Interviewer: The target is a DUF4157 domain-containing protein from Tannerella: MEPFEDMKVIYNRLVPFRGFTAINLMGVVFARVEYRPLSATILRHEAIHTAQMKETAFLGFYLIYISEWLWGLLRRQSSLAAYRAIRFEREAYRYMADPSYLTRRHPYAWASMSQ

The starting binder is a nanobody, numbered sequentially along its chain: QVQLVESGGGLVQPGGSLRLSCAASGFTFDDENIVETGWFRQAPGQGLEAVAAILKFGKGRYYADSVKGRFTISRDNSKNTLYLQMNSLRAEDTAVYYCAAIEDDKDVQGRFNRYWGQGTLVTVSS

Predicted complex (target, then binder):
């Protein structure tokens, strides 16, 4: 059983904006109704973020996230490249397709992701 | 244009077998942006349910608990075709089966595009 099976997903027509699939807000996933049901890969991506949030006291997640994104922009990367270079996102994209990852994940796994 | 075309549905008795096929055009199943390819189903009066999927980089396959051990997903990249082998079929497997692909949108952060086929009906009835 994957840990994300009890993750709260709220399907709605407001959040995130039209054209986006889902957003993780403090461990709760908001998804647009047109993407119901979210696939296991997308759910795992968001569940990795929930694990990252829990181990950084939630506020720490957002502070580190924004800091690393801005660092990418200061190094003149595109907005998308800066996003993909964030260690939280690198962990999520690397392991979202691995069904065993969440059960074997070690705390702070993102910290060892290379930029 | 991205297109997914399912085939192989039909009427079968309980305990029987069917093989569904999904031919893709406009993209390849092994494209680096395709993060998941698989099958969903919708039974009469029910919501859409994920059945089986092949995950990016061959890291794994997903099967719904209700189909584990009975259904096998496979993919032939040379024919750009996804398969679902359905064995030991039960009445509760009756549904329209949809082929789907999920693409990580390279231009929009956090956006995943989902492409659907038209569906193929599987009826399991004695």
């Amino acid at each position: 059983m994957e840990p994300f099976e009890d993750m709260k997903v709220i399907y709605n027509r407001l959040v995130p904006f039209r054209g986006f699939t889902a957003i993780n807000l403090m461990g709760v996933v908001f998804a647009r109704v047109e993407y119901r049901p979210l696939s296991a890969t997308i759910l795992r991506h968001e569940a990795i973020h929930t694990a990252q949030m829990k181990e950084t006291a939630f506020l720490g997640f957002y502070l580190i996230y924004i800091s690393e994104w801005l660092w990418g922009l200061l190094r003149r990367q595109s907005s998308l490249a800066a996003y993909r270079a964030i260690r939280f996102e690198r962990e999520a994209y690397r392991y979202m397709a691995d069904p065993s990852y969440l059960t074997r994940r070690h705390p702070y796994a993102w910290a060892s992701m290379s930029q | 244009q991205v297109q997914l075309v399912e085939s192989g549905g039909g009427l079968v008795q309980p305990g029987g077998s069917l093989r569904l096929s999904c031919a893709a055009s406009g993209f390849t199943f092994d494209d680096e942006n395709i993060v998941e390819t698989g099958w969903f189903r919708q039974a009469p009066g029910q919501g859409l349910e994920a059945v089986a999927a092949i995950l990016k980089f061959g890291k794994g396959r997903y099967y719904a608990d209700s189909v584990k051990g009975r259904f096998t997903i496979s993919r032939d990249n040379s024919k750009n075709t996804l398969y679902l082998q359905m064995n030991s079929l039960r009445a509760e497997d009756t549904a329209v089966y949809y082929c789907a692909a999920i693409e990580d949108d390279k231009d929009v952060q956090g956006r995943f595009n989902r492409y659907w086929g038209q569906g193929t009906l599987v009826t399991v009835s004695s």

Designer: Every structure and binding effect here is computed, not measured.

Interviewer: Judge Q109P, in the binder's CDR3 loop: does binding drop?

Designer: The start has no reliable pose to show what Gln109 touches, but predicted binding climbs. Proline rests against target Leu80 and Tyr83, whose nonpolar surfaces probably suit it better than glutamine. This becomes the current lead.

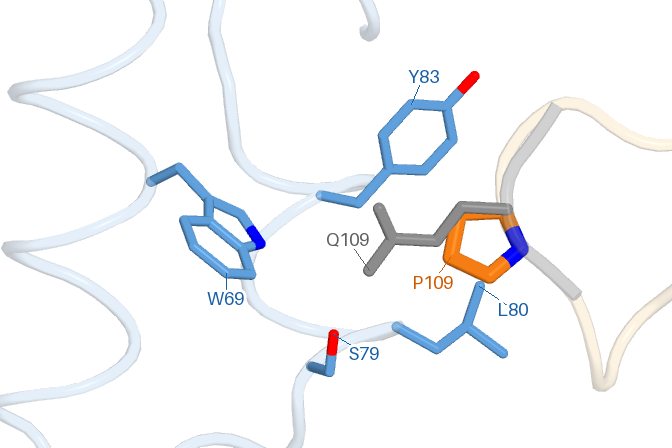
Q109P near target Leu80 and Tyr83, with the old side chain gray, the new one orange and target residues blue. Throughout, dashed lines are the polar contacts of just the one model drawn; the text counts only contacts that most of the models share.

Interviewer: In CDR3, Ile102 grazes target Ser39 and Ile42, while Asp104 forms a salt bridge with target Arg84 and touches Tyr93. Do I102L and D104K loosen the hold?

Designer: Yes, the predicted hold is far weaker, and no reliable pose emerges. Lysine probably repels the target's arginine, though the mutations aren't separated.

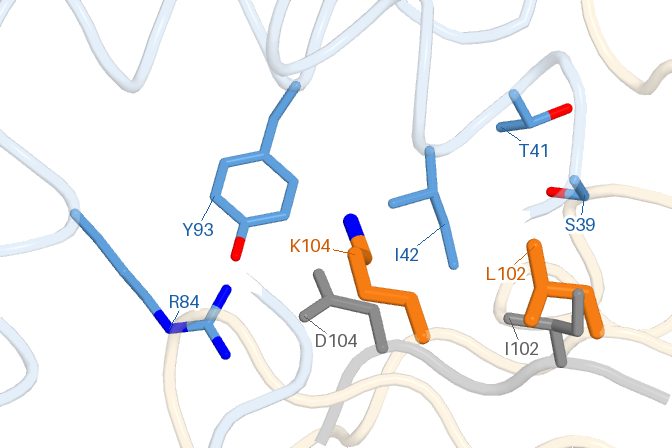
I102L and D104K near target Ser39, Ile42, Arg84 and Tyr93.

Interviewer: CDR2's Lys56 brushes target Ala97. CDR3's Phe112 lies against target Ile42, Tyr93 and Met96, its backbone hydrogen-bonded to Thr21. Could K56M with F112A weaken the interaction?

Designer: Yes, it likely weakens it greatly, leaving no dependable pose. I suspect alanine leaves that hydrophobic patch unfilled, but K56M may contribute.

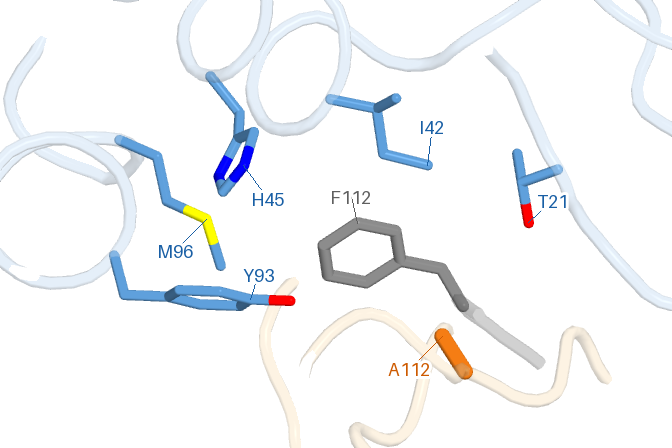
F112A, overlaid on the earlier pose, near target Ile42, Tyr93 and Met96.

Interviewer: CDR2's Leu55 contacts target Ala97 and Pro99. CDR3's Arg114 touches target Tyr35 and hydrogen-bonds to its backbone and Pro37's. Judge L55F with R114Y: does binding drop?

Designer: No, predicted binding climbs sharply, and both mutations carry forward. Binder Phe55 meets target Ala40 and Pro99. Binder Tyr114 lies against target Tyr35 and Ile42, hydrogen-bonding to the Pro37 and Ser39 backbones. Binder Glu36 and Phe57 also gain contacts. The rings may fit these surfaces better, though neither earns sole credit.

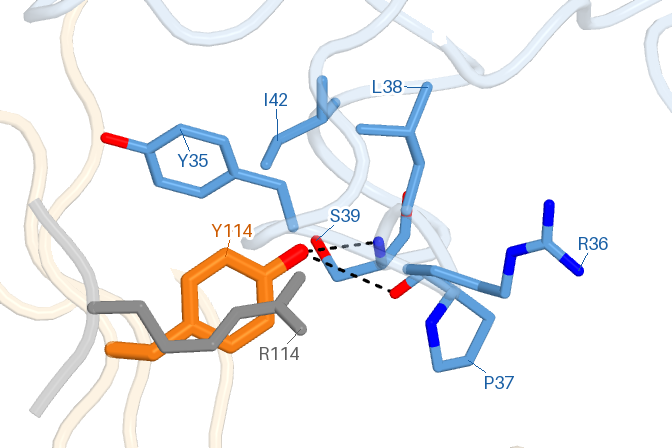
R114Y near target Tyr35, Pro37, Ser39 and Ile42.

Interviewer: CDR2's Phe57 touches target Ala97 and Asp98, with a backbone hydrogen bond to Ala97. CDR3's Arg111 touches and hydrogen-bonds to target Gly19. Do F57Y and R111K reduce the hold?

Designer: No, the predicted hold is about the same, so the current lead stays. Tyrosine keeps phenylalanine's contacts, while lysine only skims target Gly19, Thr21 and Tyr35, suggesting arginine's bond is dispensable.

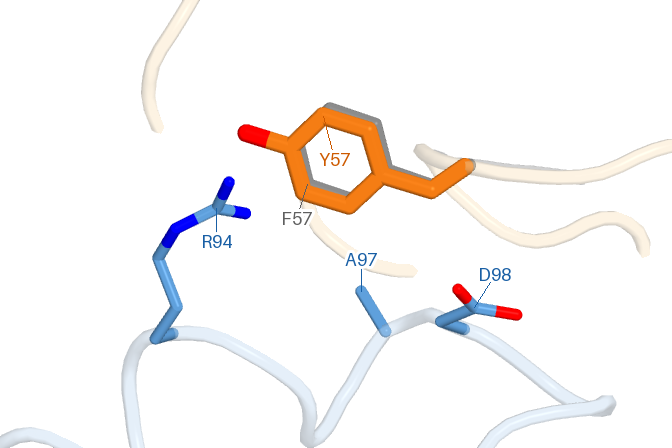
F57Y near target Ala97 and Asp98.

Interviewer: The backbone of CDR3's Gly110 hydrogen-bonds to target Thr21 and Tyr93, and binder Tyr114 bonds to target Pro37 and Ser39. Could G110T with Y114F weaken the interaction?

Designer: Yes, a large loss is predicted. Threonine touches target Tyr83 but loses glycine's bonds. Phenylalanine keeps the ring contacts but lacks the bonding hydroxyl. Either loss could be responsible.

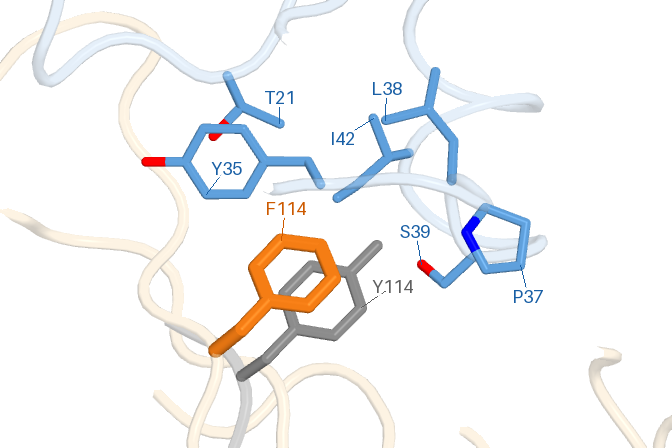
Y114F near target Tyr35, Pro37, Ser39 and Ile42.

Interviewer: In CDR2, Phe57 sits against target Ala97 and Asp98, and Gly60 grazes target Pro99. Judge F57Y with G60A: does binding drop?

Designer: No, predicted binding holds steady, and neither is kept. Tyrosine preserves the contacts and alanine rests on target Pro99, apparently adding little.

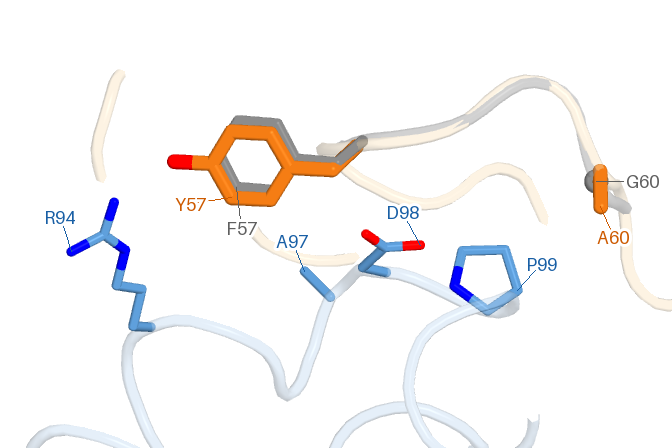
F57Y and G60A near target Ala97, Asp98 and Pro99.

Interviewer: Binder Tyr114 engages target Tyr35, Pro37, Ser39 and Ile42. Does Y114M alone reduce the hold?

Designer: Yes, the predicted hold is greatly reduced. Methionine finds no stable contact, suggesting this site favors a rigid ring bearing a hydrogen-bonding group.

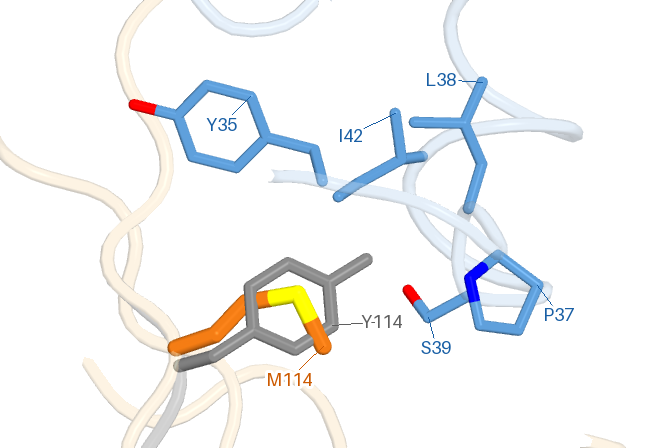
Y114M near target Tyr35, Pro37, Ser39 and Ile42.

Interviewer: In CDR3, Asp107 skims target Leu80, and Arg111 bonds to target Gly19. Could D107F with R111L weaken the interaction?

Designer: Yes, it is expected to weaken it severely. Phenylalanine still only skims Leu80, leucine meets target Phe20, and binder Asp105 loses its backbone bond to target Arg84. These positions may prefer polar residues, but the effects aren't separated.

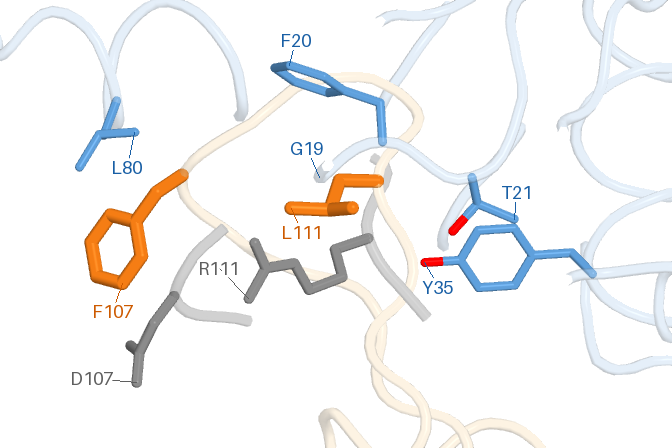
R111L and D107F near target Gly19, Phe20 and Leu80.

Interviewer: Binder Phe55 covers target Ala40 and Pro99, and binder Phe57 meets target Ala97 and Asp98. Judge F55D with F57G: does binding drop?

Designer: Yes, predicted binding drops steeply, with no trustworthy pose. Losing either ring, or placing a charge against nonpolar residues, could explain it.

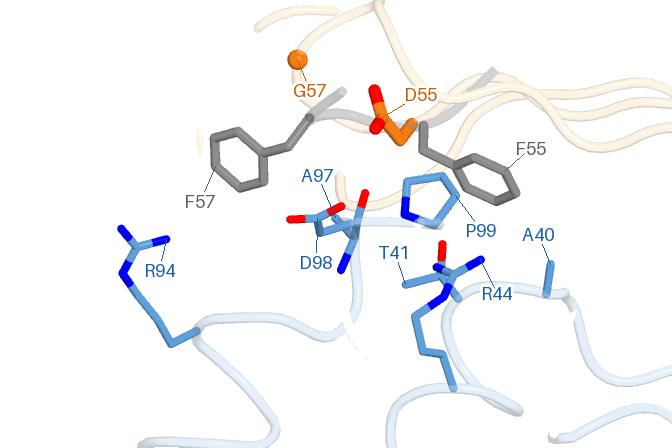
F55D and F57G near target Ala40, Ala97, Asp98 and Pro99.

Interviewer: Does F57G alone, removing the ring beside target Ala97 and Asp98, reduce the hold?

Designer: No, the predicted hold hardly changes, and the current lead stays. Glycine makes no lasting contact, while binder Gly110 gains a backbone bond to target Tyr83. That points to F55D as the previous variant's main problem.

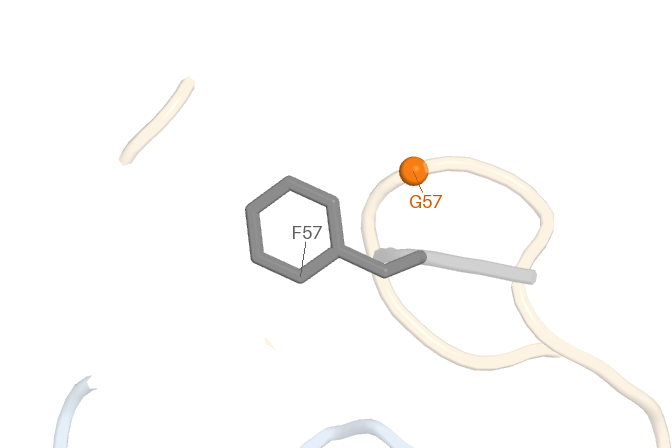
F57G, with the old binder overlaid on the new pose and no target residue close enough to draw.

Interviewer: Binder Pro109 touches target Leu80 and Tyr83. Could P109I, together with that same F57G, weaken the interaction?

Designer: Unlikely; it is predicted to strengthen it, and both join the current lead. Isoleucine reaches target Phe20 and Ser79 as well as Leu80 and Tyr83, although some CDR3 hydrogen bonds disappear. Glycine again makes no lasting contact and is neutral alone, so isoleucine's broader packing probably explains the gain.

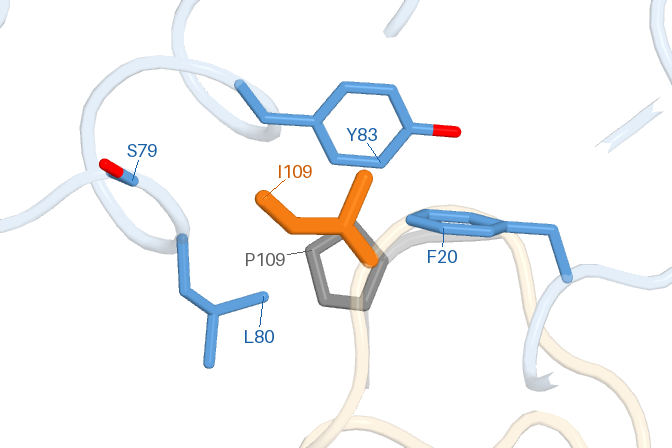
P109I near target Phe20, Ser79, Leu80 and Tyr83.

Interviewer: CDR3's Val108 brushes target Gly19 and Leu80. Judge V108R: does binding drop?

Designer: No, predicted binding climbs, and the mutation is kept. Arginine only grazes target Leu80 and Arg84, so the contacts don't explain why.

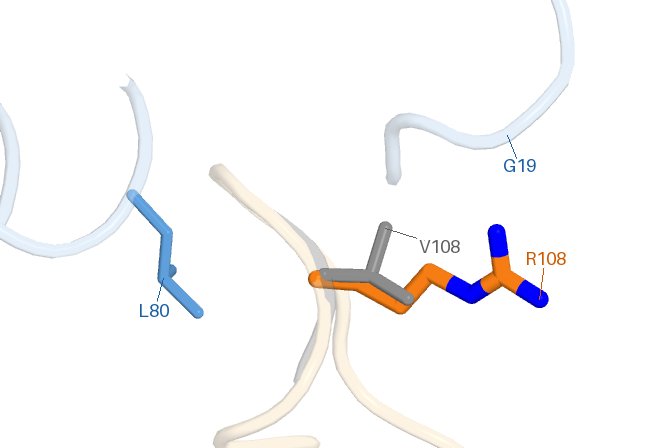
V108R near target Gly19 and Leu80.

Interviewer: Binder Asp104 pairs with target Arg84 and touches Tyr93 and Met96, while binder Tyr114 grips the loop around target Pro37. Do D104W and Y114T reduce the hold?

Designer: Yes, the modelled hold is much weaker. Tryptophan touches the same residues without the salt bridge, and threonine has no stable contact. Both losses plausibly matter.

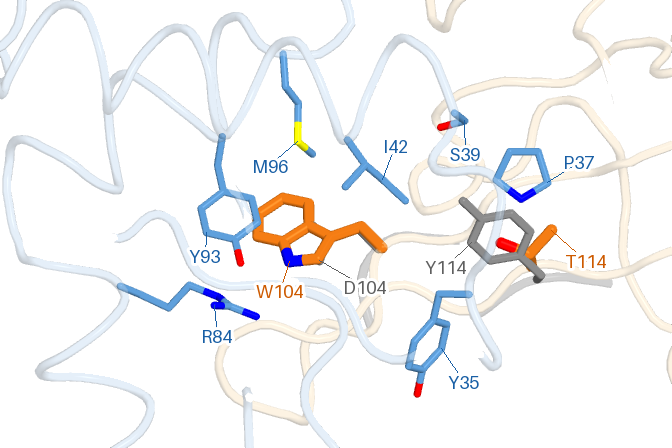
D104W and Y114T near target Tyr35, Pro37, Arg84 and Tyr93.

Interviewer: Binder Arg108 skims target Leu80 and Arg84, and binder Arg111 now just brushes target Gly19, Thr21 and Tyr35. Could R108E with R111S weaken the interaction?

Designer: Yes, weaker binding is predicted. Glutamate keeps the same faint contacts and serine hydrogen-bonds to target Gly19's backbone, so the contacts offer no clear reason.

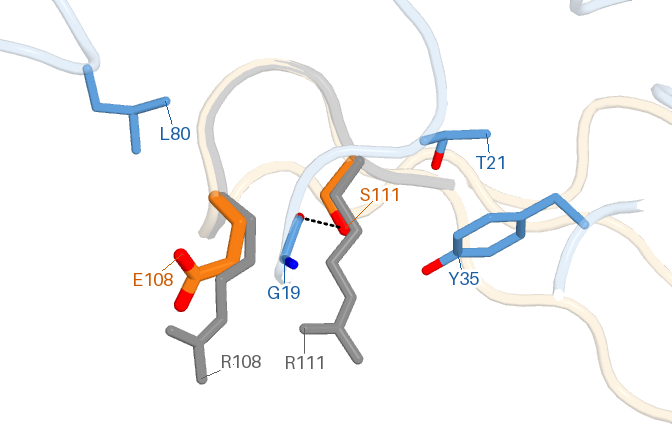
R111S and R108E near target Gly19, Thr21, Tyr35 and Leu80.

Interviewer: CDR1's Glu36 hydrogen-bonds to target Ser39 and Thr41 and to the Ala40 and Thr41 backbones. Binder Asp107 grazes target Leu80. Judge E36W with D107Y: does binding drop?

Designer: Yes, predicted binding drops sharply, and no reliable pose remains. A carboxylate suits the exposed backbone amides at the start of a helix, and bulky tryptophan probably cannot substitute. D107Y may also contribute.

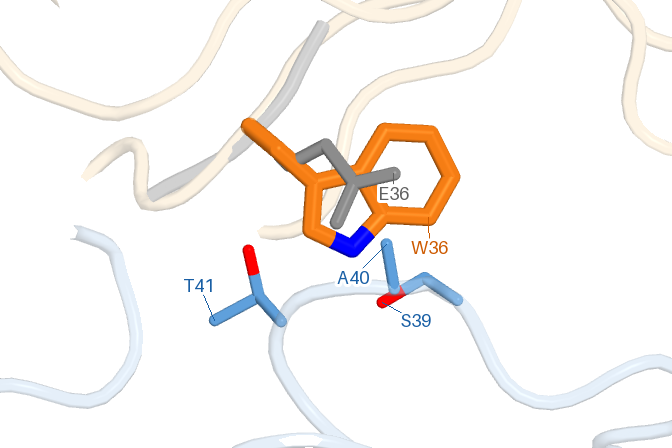
E36W, overlaid on the earlier pose, near target Ser39, Ala40 and Thr41.

Interviewer: Binder Asp104 forms its salt bridge with target Arg84, which binder Asp105 only brushes. Do D104F and D105L reduce the hold?

Designer: Yes, the predicted hold is far weaker. Phenylalanine lies against target Arg84, Tyr93 and Met96, and leucine's backbone bonds to Arg84. These contacts apparently cannot replace the charge pairing, though neither mutation is isolated.

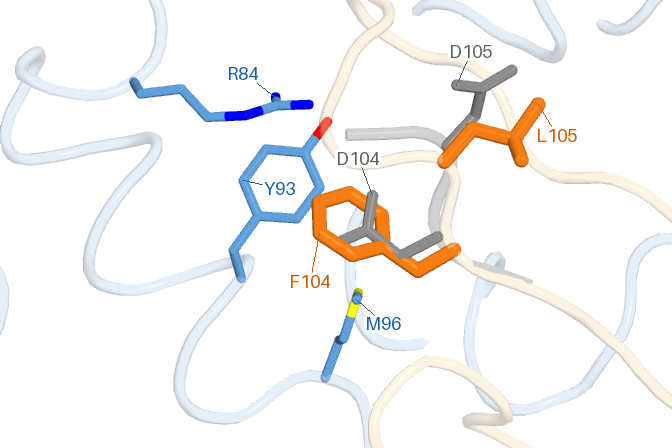
D104F and D105L near target Arg84, Tyr93 and Met96.

Interviewer: Which design ranks best overall?

Designer: The one carrying L55F, F57G, V108R, Q109I and R114Y, which has a confidently modelled interface and far better predicted binding than the start: QVQLVESGGGLVQPGGSLRLSCAASGFTFDDENIVETGWFRQAPGQGLEAVAAIFKGGKGRYYADSVKGRFTISRDNSKNTLYLQMNSLRAEDTAVYYCAAIEDDKDRIGRFNYYWGQGTLVTVSS

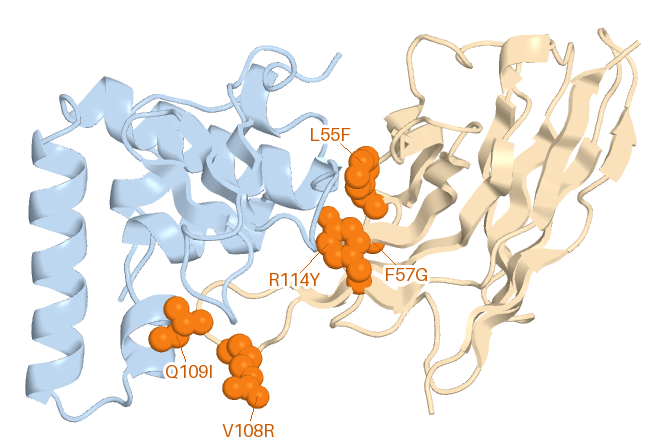
The final complex, with the target pale blue, the binder pale orange and side chains that differ from the start as orange spheres.

Interviewer: What does this target want from a binder?

Designer: The predictions favor hydrophobic packing combined with well-placed polar groups, mostly from CDR3. Binder Tyr114 has the most direct support, offering a ring to target Tyr35 and Ile42 and a hydroxyl to the nearby backbone. Nonpolar side chains suit three patches: binder Ile109 at target Phe20, Leu80 and Tyr83; binder Phe112 at target Ile42, Tyr93 and Met96; and binder Phe55 at target Ala40 and Pro99.

They also favor binder Asp104 opposite target Arg84, binder Glu36 beside target Thr41, and a compact binder Gly110 against target Thr21, although these, like Phe112, are changed only in paired mutations. On the binder, arginine is favored at 108, and 57 tolerates tyrosine or glycine. The predictions argue against replacing Tyr114, putting an acid at 55, or trading the acidic anchors for bulk or positive charge.